# Reading a nanobody interface on a granulin-type target, mutation by mutation

The target is the Granulins domain-containing protein from Ovalentaria, possibly a single domain of it.

Target sequence: WVHCSDKGMDMCPDGTTCCETTEGKWACCPMPKAVCCNDKIHCCPEGTTCDVEHSKCIHPSTKKETPMWAKLPARLRAEWENQKGQ

Starting nanobody, with residues numbered straight along the chain: QVQLVESGGGLVQAGGSLRLSCAASGRTSSIVRMGWFRQAPGKERDIVAAIYFIDDYTYYADSVKGRFTISRDNAKNTVYLQMNSLKPEDTAVYYCNALHLSPSGDRYEQSWGQGTQVTVSS

Folding the sequences together gives this model.
């Protein structure tokens, strides 16, 4: 698990990127080193840019378009510990 | 509820090759990414390679680029890691990992395999 903040309270799965959605709130992007889009909803792979209006990630050198991925809320450590025994 | 079974590890001389396999079962339609992590003794578990199921995007750690290739068999919910030009530094336990949606679809969750040992001798 990856800690999203200096306090280490918000967590995302391994190999994901933490994106701050609003001050103190975090979401998980499914890719490592991902680009957090400004729309609070999507993210894009490392090395691409977000085209929020067309819901695409754009590779700056090839101009190739790929789908955006959803950011989903991070978990608090207390929530995570309650689920460990399952 | 995603179960992962790894295979293909072993002992190999430097410069050799191995192919790891990971078969997924259970809630496989919820999987968005499968990948490989590795952990050497006394080190953290680090990502090695991943493949994303919506668009087949692949990710590789810098230390394995050009030597390792991740692929999947769409019909079998199985991913493969082809490891070529192996080095002693690649010695580790290799873990299969799946990133998947929670049952309600509101969170990302992960599942781990048991791990398979890869040992590269000089």
């Amino acid at each position: 698990w990856v800690h999203c903040s200096d306090k280490g309270m918000d967590m995302c799965p391994d190999g994901t990127t933490c994106c701050e959605t609003t001050e103190g709130k975090w979401a998980c992007c499914p890719m490592p080193k991902a680009v957090c889009c400004n729309d609070k909803i999507h993210c894009c792979p490392e090395g691409t840019t977000c085209d929020v209006e067309h819901s695409k990630c754009i590779h700056p050198s090839t101009k190739k378009e790929t789908p955006m991925w959803a950011k989903l809320p991070a978990r608090l450590r207390a929530e995570w510990e309650n689920q460990k025994g399952q | 509820q995603v179960q992962l079974v790894e295979s293909g590890g072993g002992l190999v001389q430097a410069g050799g090759s191995l192919r790891l396999s990971c078969a997924a079962s259970g809630r496989t339609s919820s999987i968005v990414r499968m990948g490989w992590f590795r952990q050497a003794p006394g080190k953290e578990r680090d990502i090695v390679a991943a493949i994303y199921f919506i668009d087949d995007y692949t990710y590789y750690a810098d230390s394995v680029k050009g030597r390792f290739t991740i692929s999947r068999d769409n019909a079998k919910n199985t991913v493969y890691l082809q490891m070529n030009s192996l080095k002693p530094e690649d010695t580790a336990v290799y873990y299969c990992n799946a990133l998947h949606l929670s049952p309600s679809g509101d969170r990302y969750e992960q599942s781990w395999g048991q791990g398979t040992q890869v040992t590269v001798s000089s």

Everything you are about to hear, shapes and effects alike, was computed from a structural model; it is likely, but nobody has tested it at the bench.

## The outer edge of CDR2 and the end of CDR3

We began with Y59Q, a single mutation in CDR2. In the starting design, Y59 packed against P32 of the target. The mutation swapped that aromatic ring for a shorter, polar amide.

Predicted binding was greatly reduced, and the working design stayed as it was. The model no longer settled on a placement it trusted, so there are no new contacts to read. The likely reason is that glutamine has no ring to lay against the proline.

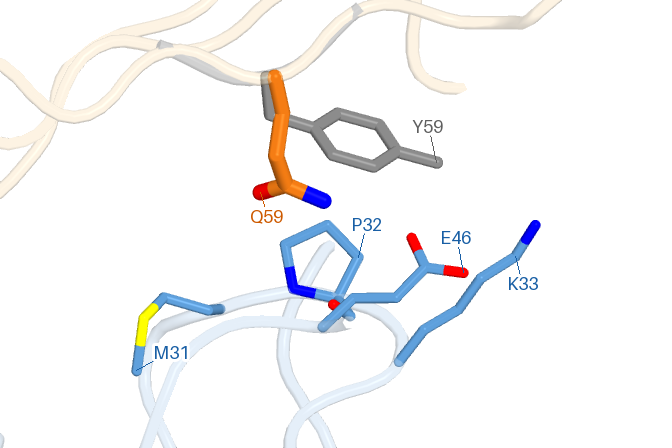
Y59Q laid onto the earlier design's pose, with the old side chain in gray, the new one in orange and the target's M31, P32, K33 and E46 in blue. Only one of the repeated predictions is pictured each time, with dashes for its possible hydrogen bonds; the description keeps to bonds found in a majority of the models.

Next came E109W, near the end of CDR3. E109 packed on the target's R75 and formed a salt bridge with it. The mutation removed the negative charge and put in a large aromatic side chain.

Predicted binding was unchanged, so E109 was kept. W109 still packed on R75, reached W80 and Q83 as well, and hydrogen-bonded to Q83. Presumably the extra surface contact made up for the lost charge pairing.

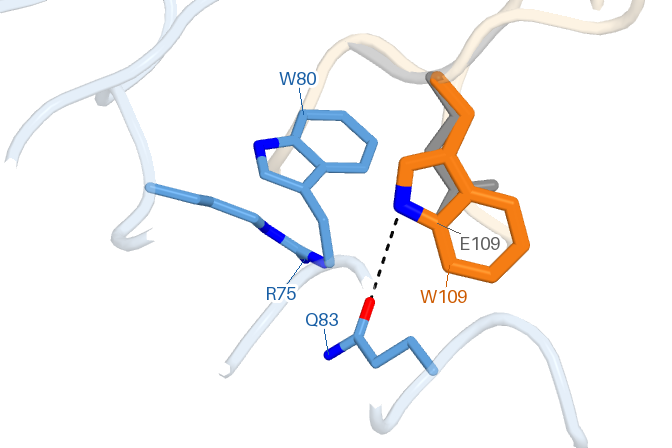
E109W, with the target's R75, W80 and Q83.

## Across the three loops

The following mutant carried three mutations, one in each loop: R33Y, Y59K and D106G. R33, in CDR1, made side-chain hydrogen bonds to the backbone of D14 and G15. Y59 packed on P32, and D106, in CDR3, only came near L72 and P73.

This was a far poorer predicted binder, and none of the three was carried forward. No dependable pose came out of the model. Y59K again took the aromatic ring away from P32, which may have contributed, but with three mutations made together the blame can't be divided.

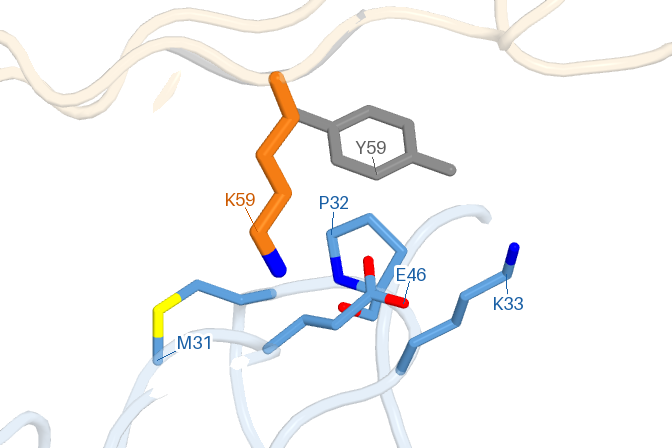
Y59K laid onto the earlier design's pose, with the target's M31, P32, K33 and E46.

Another triple followed: R33K, I54P and L101N. R33K kept the positive charge beside D14 and G15. I54P changed a CDR2 residue that packed on the target's W69, and L101N made a CDR3 residue polar where it had only brushed L72.

By the score it was inferior by a wide margin, and the working design stood. Again the binder could not be placed with confidence. One possible factor is that lysine has fewer hydrogen-bonding groups than arginine, and so may not replace R33's bonds to two backbone positions. The data don't separate that from the other two mutations.

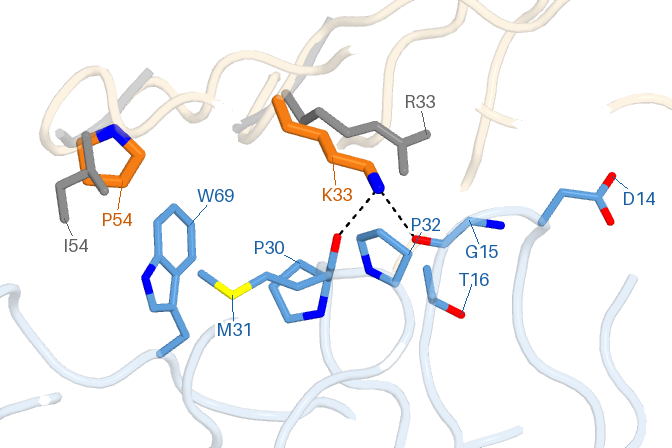
R33K and I54P, with the target's D14, G15, T16, P30, M31, P32 and W69.

Then I54G, Y108F and Q110D were made together. I54G stripped away the side chain that packed on W69. Y108, in CDR3, packed on C28, P30 and L72 and hydrogen-bonded to the backbone of A70; Y108F kept the ring but dropped the hydroxyl. Q110 packed on P13 and D14 and hydrogen-bonded to D14, both its side chain and its backbone. Q110D put a negative charge there.

Predicted binding fell sharply, and all three mutations were dropped. The model gave no trustworthy arrangement of the partners. An aspartate at 110 would sit close to the target's own D14, and repulsion between like charges could be part of the story, though nothing here isolates it.

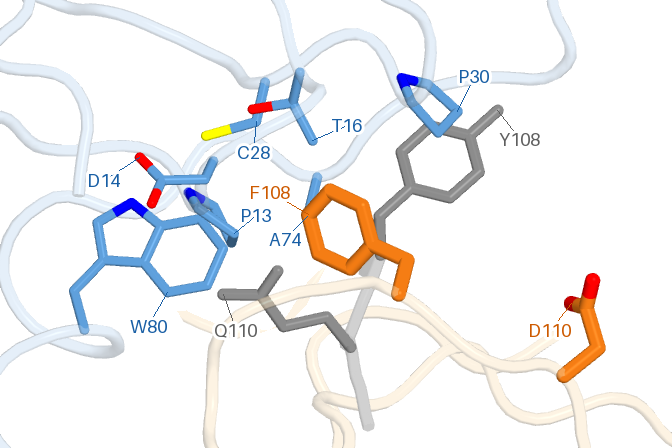
Y108F and Q110D, with the target's P13, D14, T16, C28, P30, A74 and W80.

The next mutant stayed within CDR3: L99F, D106Y and Y108V. L99 packed on P13, T16 and P30, and phenylalanine made it bulkier. D106 was still just a near neighbor of L72 and P73. Y108V replaced the ring over C28, P30 and L72 with a small aliphatic side chain that could not hydrogen-bond to A70.

It proved a much poorer predicted binder, and the earlier residues were retained. The pose was too uncertain to yield contacts. Valine may simply have been too small to fill the tyrosine's place, but L99F and D106Y changed at the same moment, so that remains a guess.

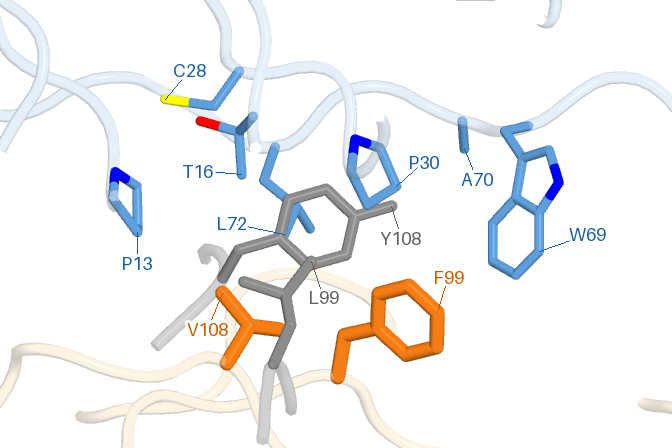
Y108V and L99F, with the target's P13, T16, C28, P30, W69, A70 and L72.

After that, R33S tested CDR1 on its own. It exchanged the long, charged arginine, with its hydrogen bonds to the backbone of D14 and G15, for a short, neutral serine.

The predicted loss was large, and R33 stayed in place. The model found no reliable pose. Serine can hydrogen-bond, but it is probably too short to reach what the arginine reached.

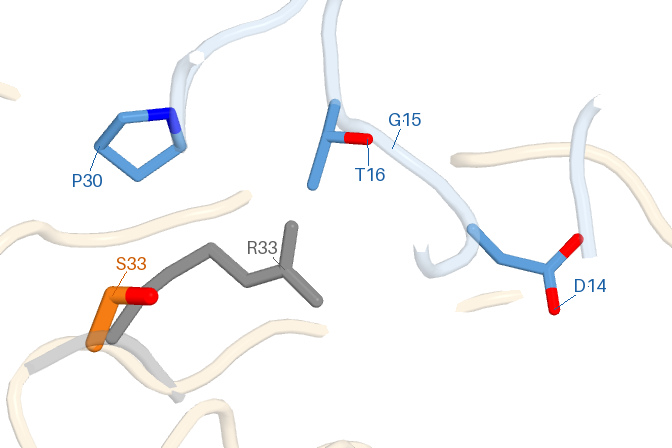
R33S laid onto the earlier design's pose, with the target's D14, G15, T16 and P30.

## CDR2, facing the target's W69

Now to I54R, again a single mutation. I54 packed on W69 and did little else. Arginine is longer, carries a positive charge and can form several hydrogen bonds.

Predicted binding was improved, and R54 became part of the working design. The new side chain still packed on W69, added packing on P67, and hydrogen-bonded to the backbone of P67 and M68. The gain plausibly came from pairing contact with the tryptophan with polar bonds that isoleucine can't make.

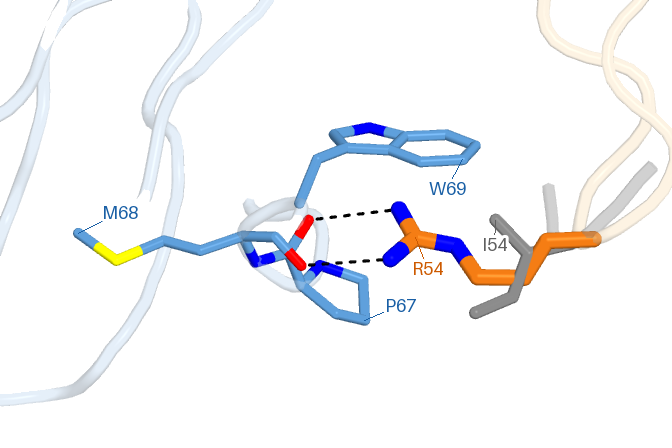
I54R, with the target's P67, M68 and W69.

## The tip of CDR3, and back to CDR2

With R54 in place, D106T was tried. D106 sat near L72 and P73 without really engaging them. Threonine removed the charge and kept the side chain small.

Predicted binding was unchanged, and D106 was left alone. T106 had the same slight proximity to L72 and P73. The simplest reading is that a side chain doing so little can be exchanged at little cost.

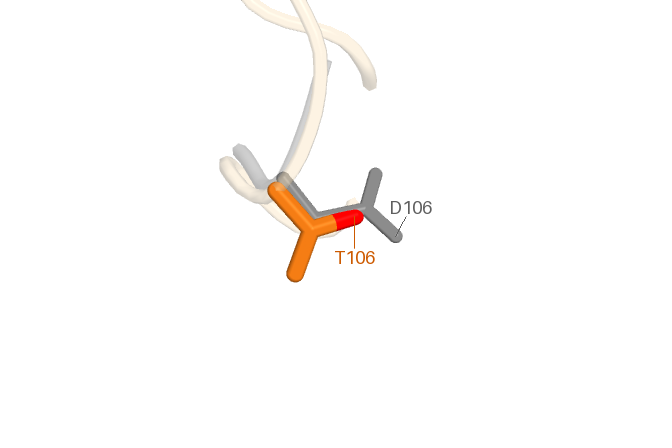
D106T, where no target residue is close enough to be drawn.

Next, Y52D, Y57F and Y108R were combined. Y52, in CDR2, packed on P30, M31 and W69 and hydrogen-bonded to the backbone of P30; aspartate brought a negative charge and no ring. Y57 packed on P45, and phenylalanine kept its ring. Y108R placed a positive charge among C28, P30 and L72.

This mutant was far inferior by the score, and the working design did not change. The partners could not be docked with any confidence. Two aromatic rings had been traded for charged groups against a largely nonpolar surface, which probably hurt, but the separate shares are unknown.

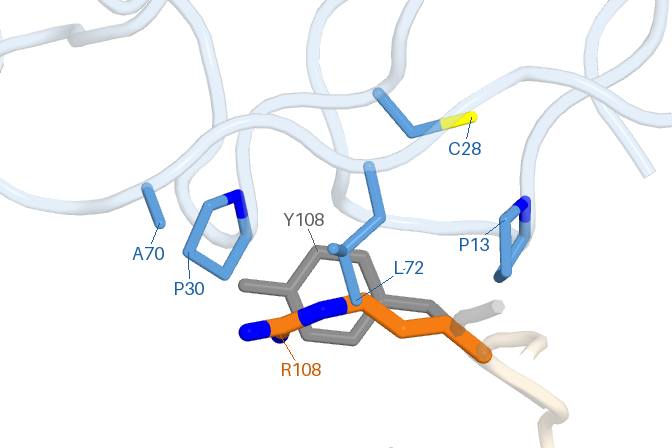
Y108R laid onto the earlier design's pose, with the target's P13, C28, P30, A70 and L72.

Another CDR3 triple came next: P103R, R107Y and Y108F. P103 had no steady contact with the target. R107 formed a salt bridge with the target's E79 but also lay near R75, a like charge. Y108 had its packing on C28, P30 and L72 and its hydrogen bond to the backbone of A70.

It was a better predicted binder, and all three mutations were carried forward. R103 still made no steady contact. Y107 packed on P73 and R75, while F108 gave up the bond to A70, kept its packing and added P13. Easing the charge clash at R75 may have helped, but the three arrived together and none can claim the gain.

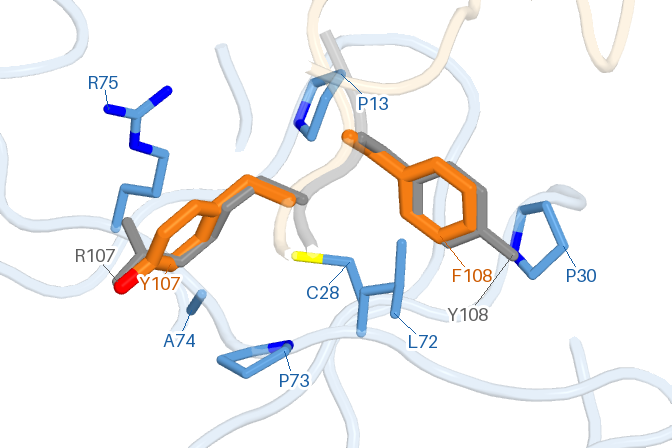
Y108F and R107Y, with the target's P13, C28, P30, L72, P73, A74 and R75.

Then Y52V, by itself. This removed the ring that packed on P30, M31 and W69, along with the side-chain hydrogen bond to the backbone of P30.

Predicted binding was reduced, clearly though not drastically, and Y52 stayed. V52 held on to W69 alone. Elsewhere, small contacts appeared: R33 on G15, I47 on P32 and Y59 on K33. They evidently did not compensate, perhaps because valine is too small, and too nonpolar, to do the tyrosine's work.

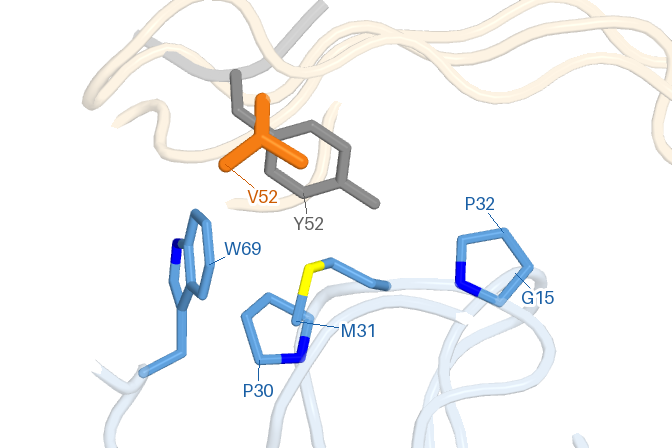
Y52V, with the target's G15, P30, M31, P32 and W69.

## Residue 108 and the rest of CDR3

F108Q examined the newly installed phenylalanine, which packed on P13, C28, P30 and L72. Glutamine offered a polar side chain of moderate length and no ring.

The mutant was a far poorer predicted binder, and F108 remained. No credible pose emerged. A polar amide was probably a bad match for these mostly nonpolar neighbors.

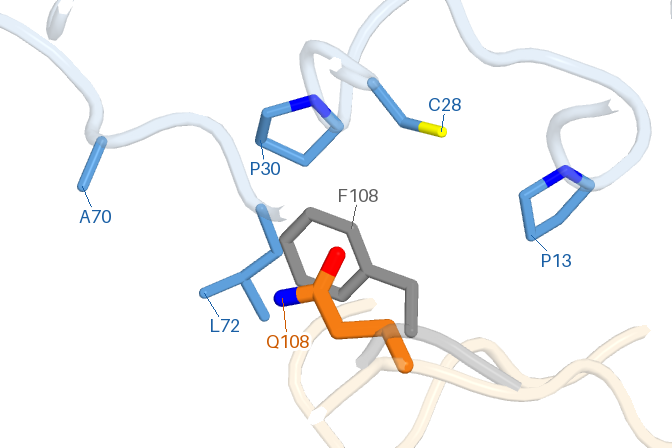
F108Q laid onto the earlier design's pose, with the target's P13, C28, P30, A70 and L72.

R54E, F108Y and Q110E were then introduced together. R54E reversed the charge of the residue that packed on P67 and W69 and bonded to the backbone of P67 and M68. F108Y brought back the original tyrosine. Q110E put a negative charge where glutamine had packed on P13 and D14 and hydrogen-bonded to D14.

Predicted binding was reduced, and the working design was kept. E54 had no steady contact left. Y108 regained its bond to the backbone of A70 but lost P13. E110 kept P13 and a bond to the backbone of D14, yet its charge now lay close to D14's. That repulsion and the idle E54 are both plausible causes, and the mutant can't choose between them.

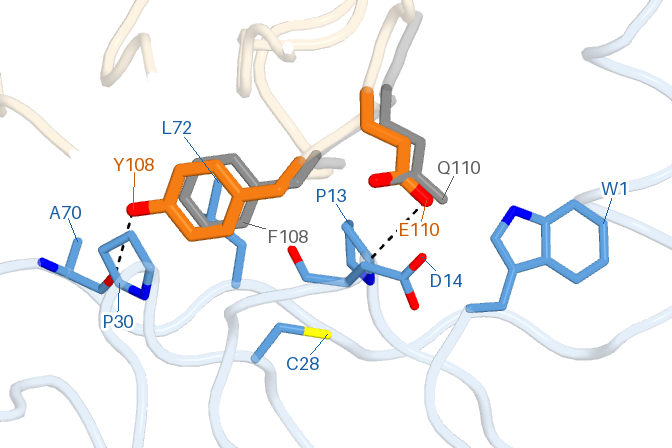
F108Y and Q110E, with the target's W1, P13, D14, C28, P30, A70 and L72.

F108I kept position 108 nonpolar but removed its aromatic ring, in the place where phenylalanine packed on P13, C28, P30 and L72.

Predicted binding dropped a long way, and F108 was retained. I108 still packed on P13, C28 and L72, and its backbone hydrogen-bonded to the backbone of P73. Around it, V32 gained L72, I47 gained P32 and Y57 gained W69, while Y52 and D55 lost W69 and Y107 lost P73. Isoleucine perhaps can't fill the space of a flat ring, though the contacts alone don't account for so large a fall.

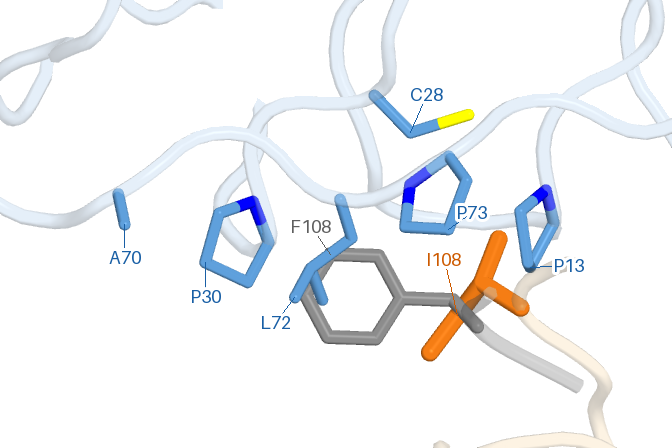
F108I, with the target's P13, C28, P30, A70, L72 and P73.

D106M returned to the residue hovering near L72 and P73, this time with a longer, nonpolar side chain.

Predicted binding was unchanged, and D106 was kept. M106 stayed just as peripheral, near the same two residues. Extra length and greasiness seem to count for little when the side chain finds nothing to press against.

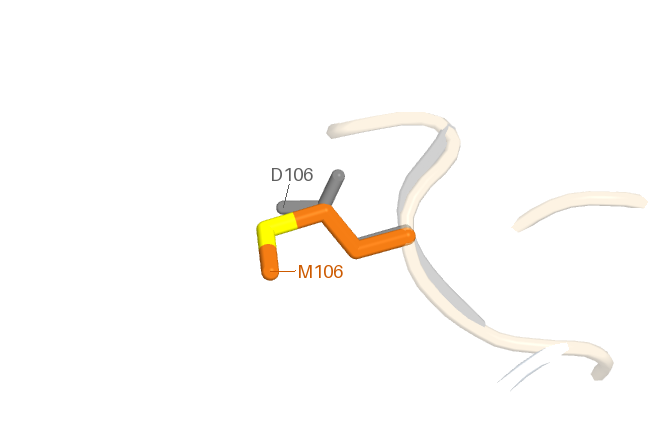
D106M, where no target residue is close enough to be drawn.

## CDR2 and its partners

R54L replaced the arginine that packed on P67 and W69 and hydrogen-bonded to the backbone of P67 and M68. Leucine is nonpolar, close in size to the original isoleucine.

The predicted loss was large, and R54 stayed. L54 packed on W69 only. Losing the hydrogen bonds probably mattered, but the size of the drop is puzzling, since isoleucine had made much the same contact in the starting design.

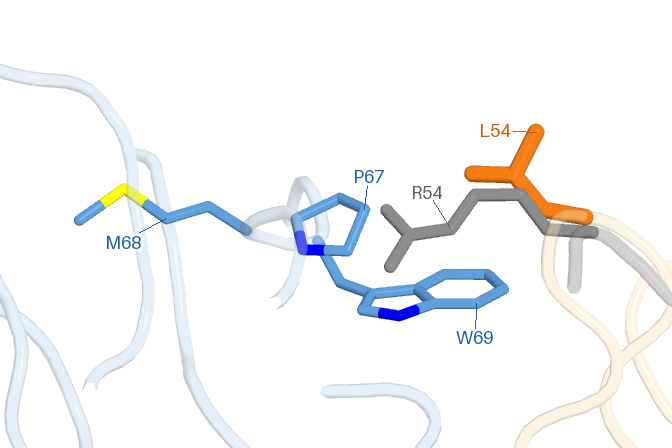
R54L, with the target's P67, M68 and W69.

R54Q, L99V and G105H were combined next. Glutamine was polar but shorter than arginine and uncharged. L99V trimmed the side chain packed on P13, T16 and P30. G105H added a ring to a residue that merely approached L72.

By the score this mutant was far inferior, and the working design held. Q54 touched W69 alone, V99 kept only a faint contact with P13, and H105 was no closer to L72 than before. Shorter side chains at 54 and 99 may both have cost contact, but their effects can't be told apart.

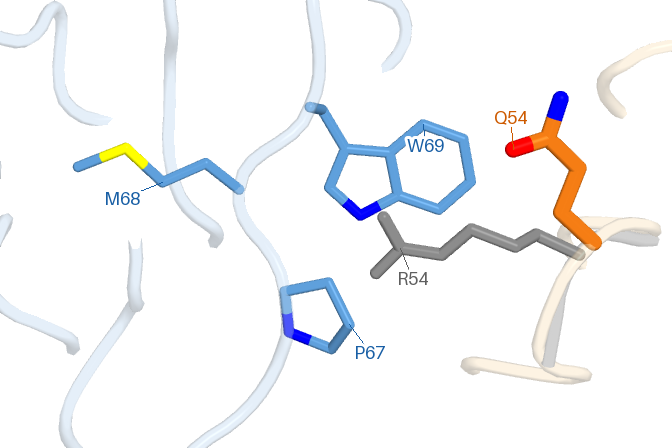
R54Q, with the target's P67, M68 and W69.

The best design overall was therefore the start plus I54R, P103R, R107Y and Y108F, and it was predicted to bind far better than the start, with moderate confidence in its modelled interface.

Final design: QVQLVESGGGLVQAGGSLRLSCAASGRTSSIVRMGWFRQAPGKERDIVAAIYFRDDYTYYADSVKGRFTISRDNAKNTVYLQMNSLKPEDTAVYYCNALHLSRSGDYFEQSWGQGTQVTVSS

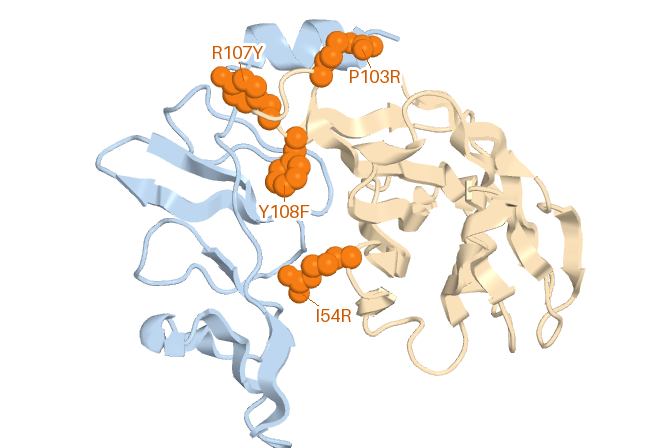
The whole final complex, with the target in pale blue, the binder in pale orange, and the side chains that differ from the start as orange spheres.

## What this target wants from a binder

The predictions favored aromatic side chains against the target's proline-rich, largely nonpolar surface. At 108, a ring over C28, P30 and L72 looked essential: glutamine and isoleucine each failed badly alone. Phenylalanine was in the best design, but its edge over tyrosine was never isolated. Y52 and Y59 also earned their places, since single mutations to valine and glutamine, respectively, were costly.

Position 54 favored arginine, which combined contact with W69 and hydrogen bonds to the backbone of P67 and M68. R33 was the other key arginine, serving the backbone of D14 and G15; serine was a poor substitute, while lysine and tyrosine were seen only in failed combinations.

More tentatively, the predictions favored leucine at 99 and a neutral glutamine at 110, where acids near D14 appeared only in losing mutants. Tyrosine at 107 came in with a winning group, so its own value is open. Position 109 accepted glutamate or tryptophan, and 106 was indifferent to threonine or methionine.

What to avoid, then, is removing rings from 52, 59 or 108, shortening R33, or giving up R54's polar reach.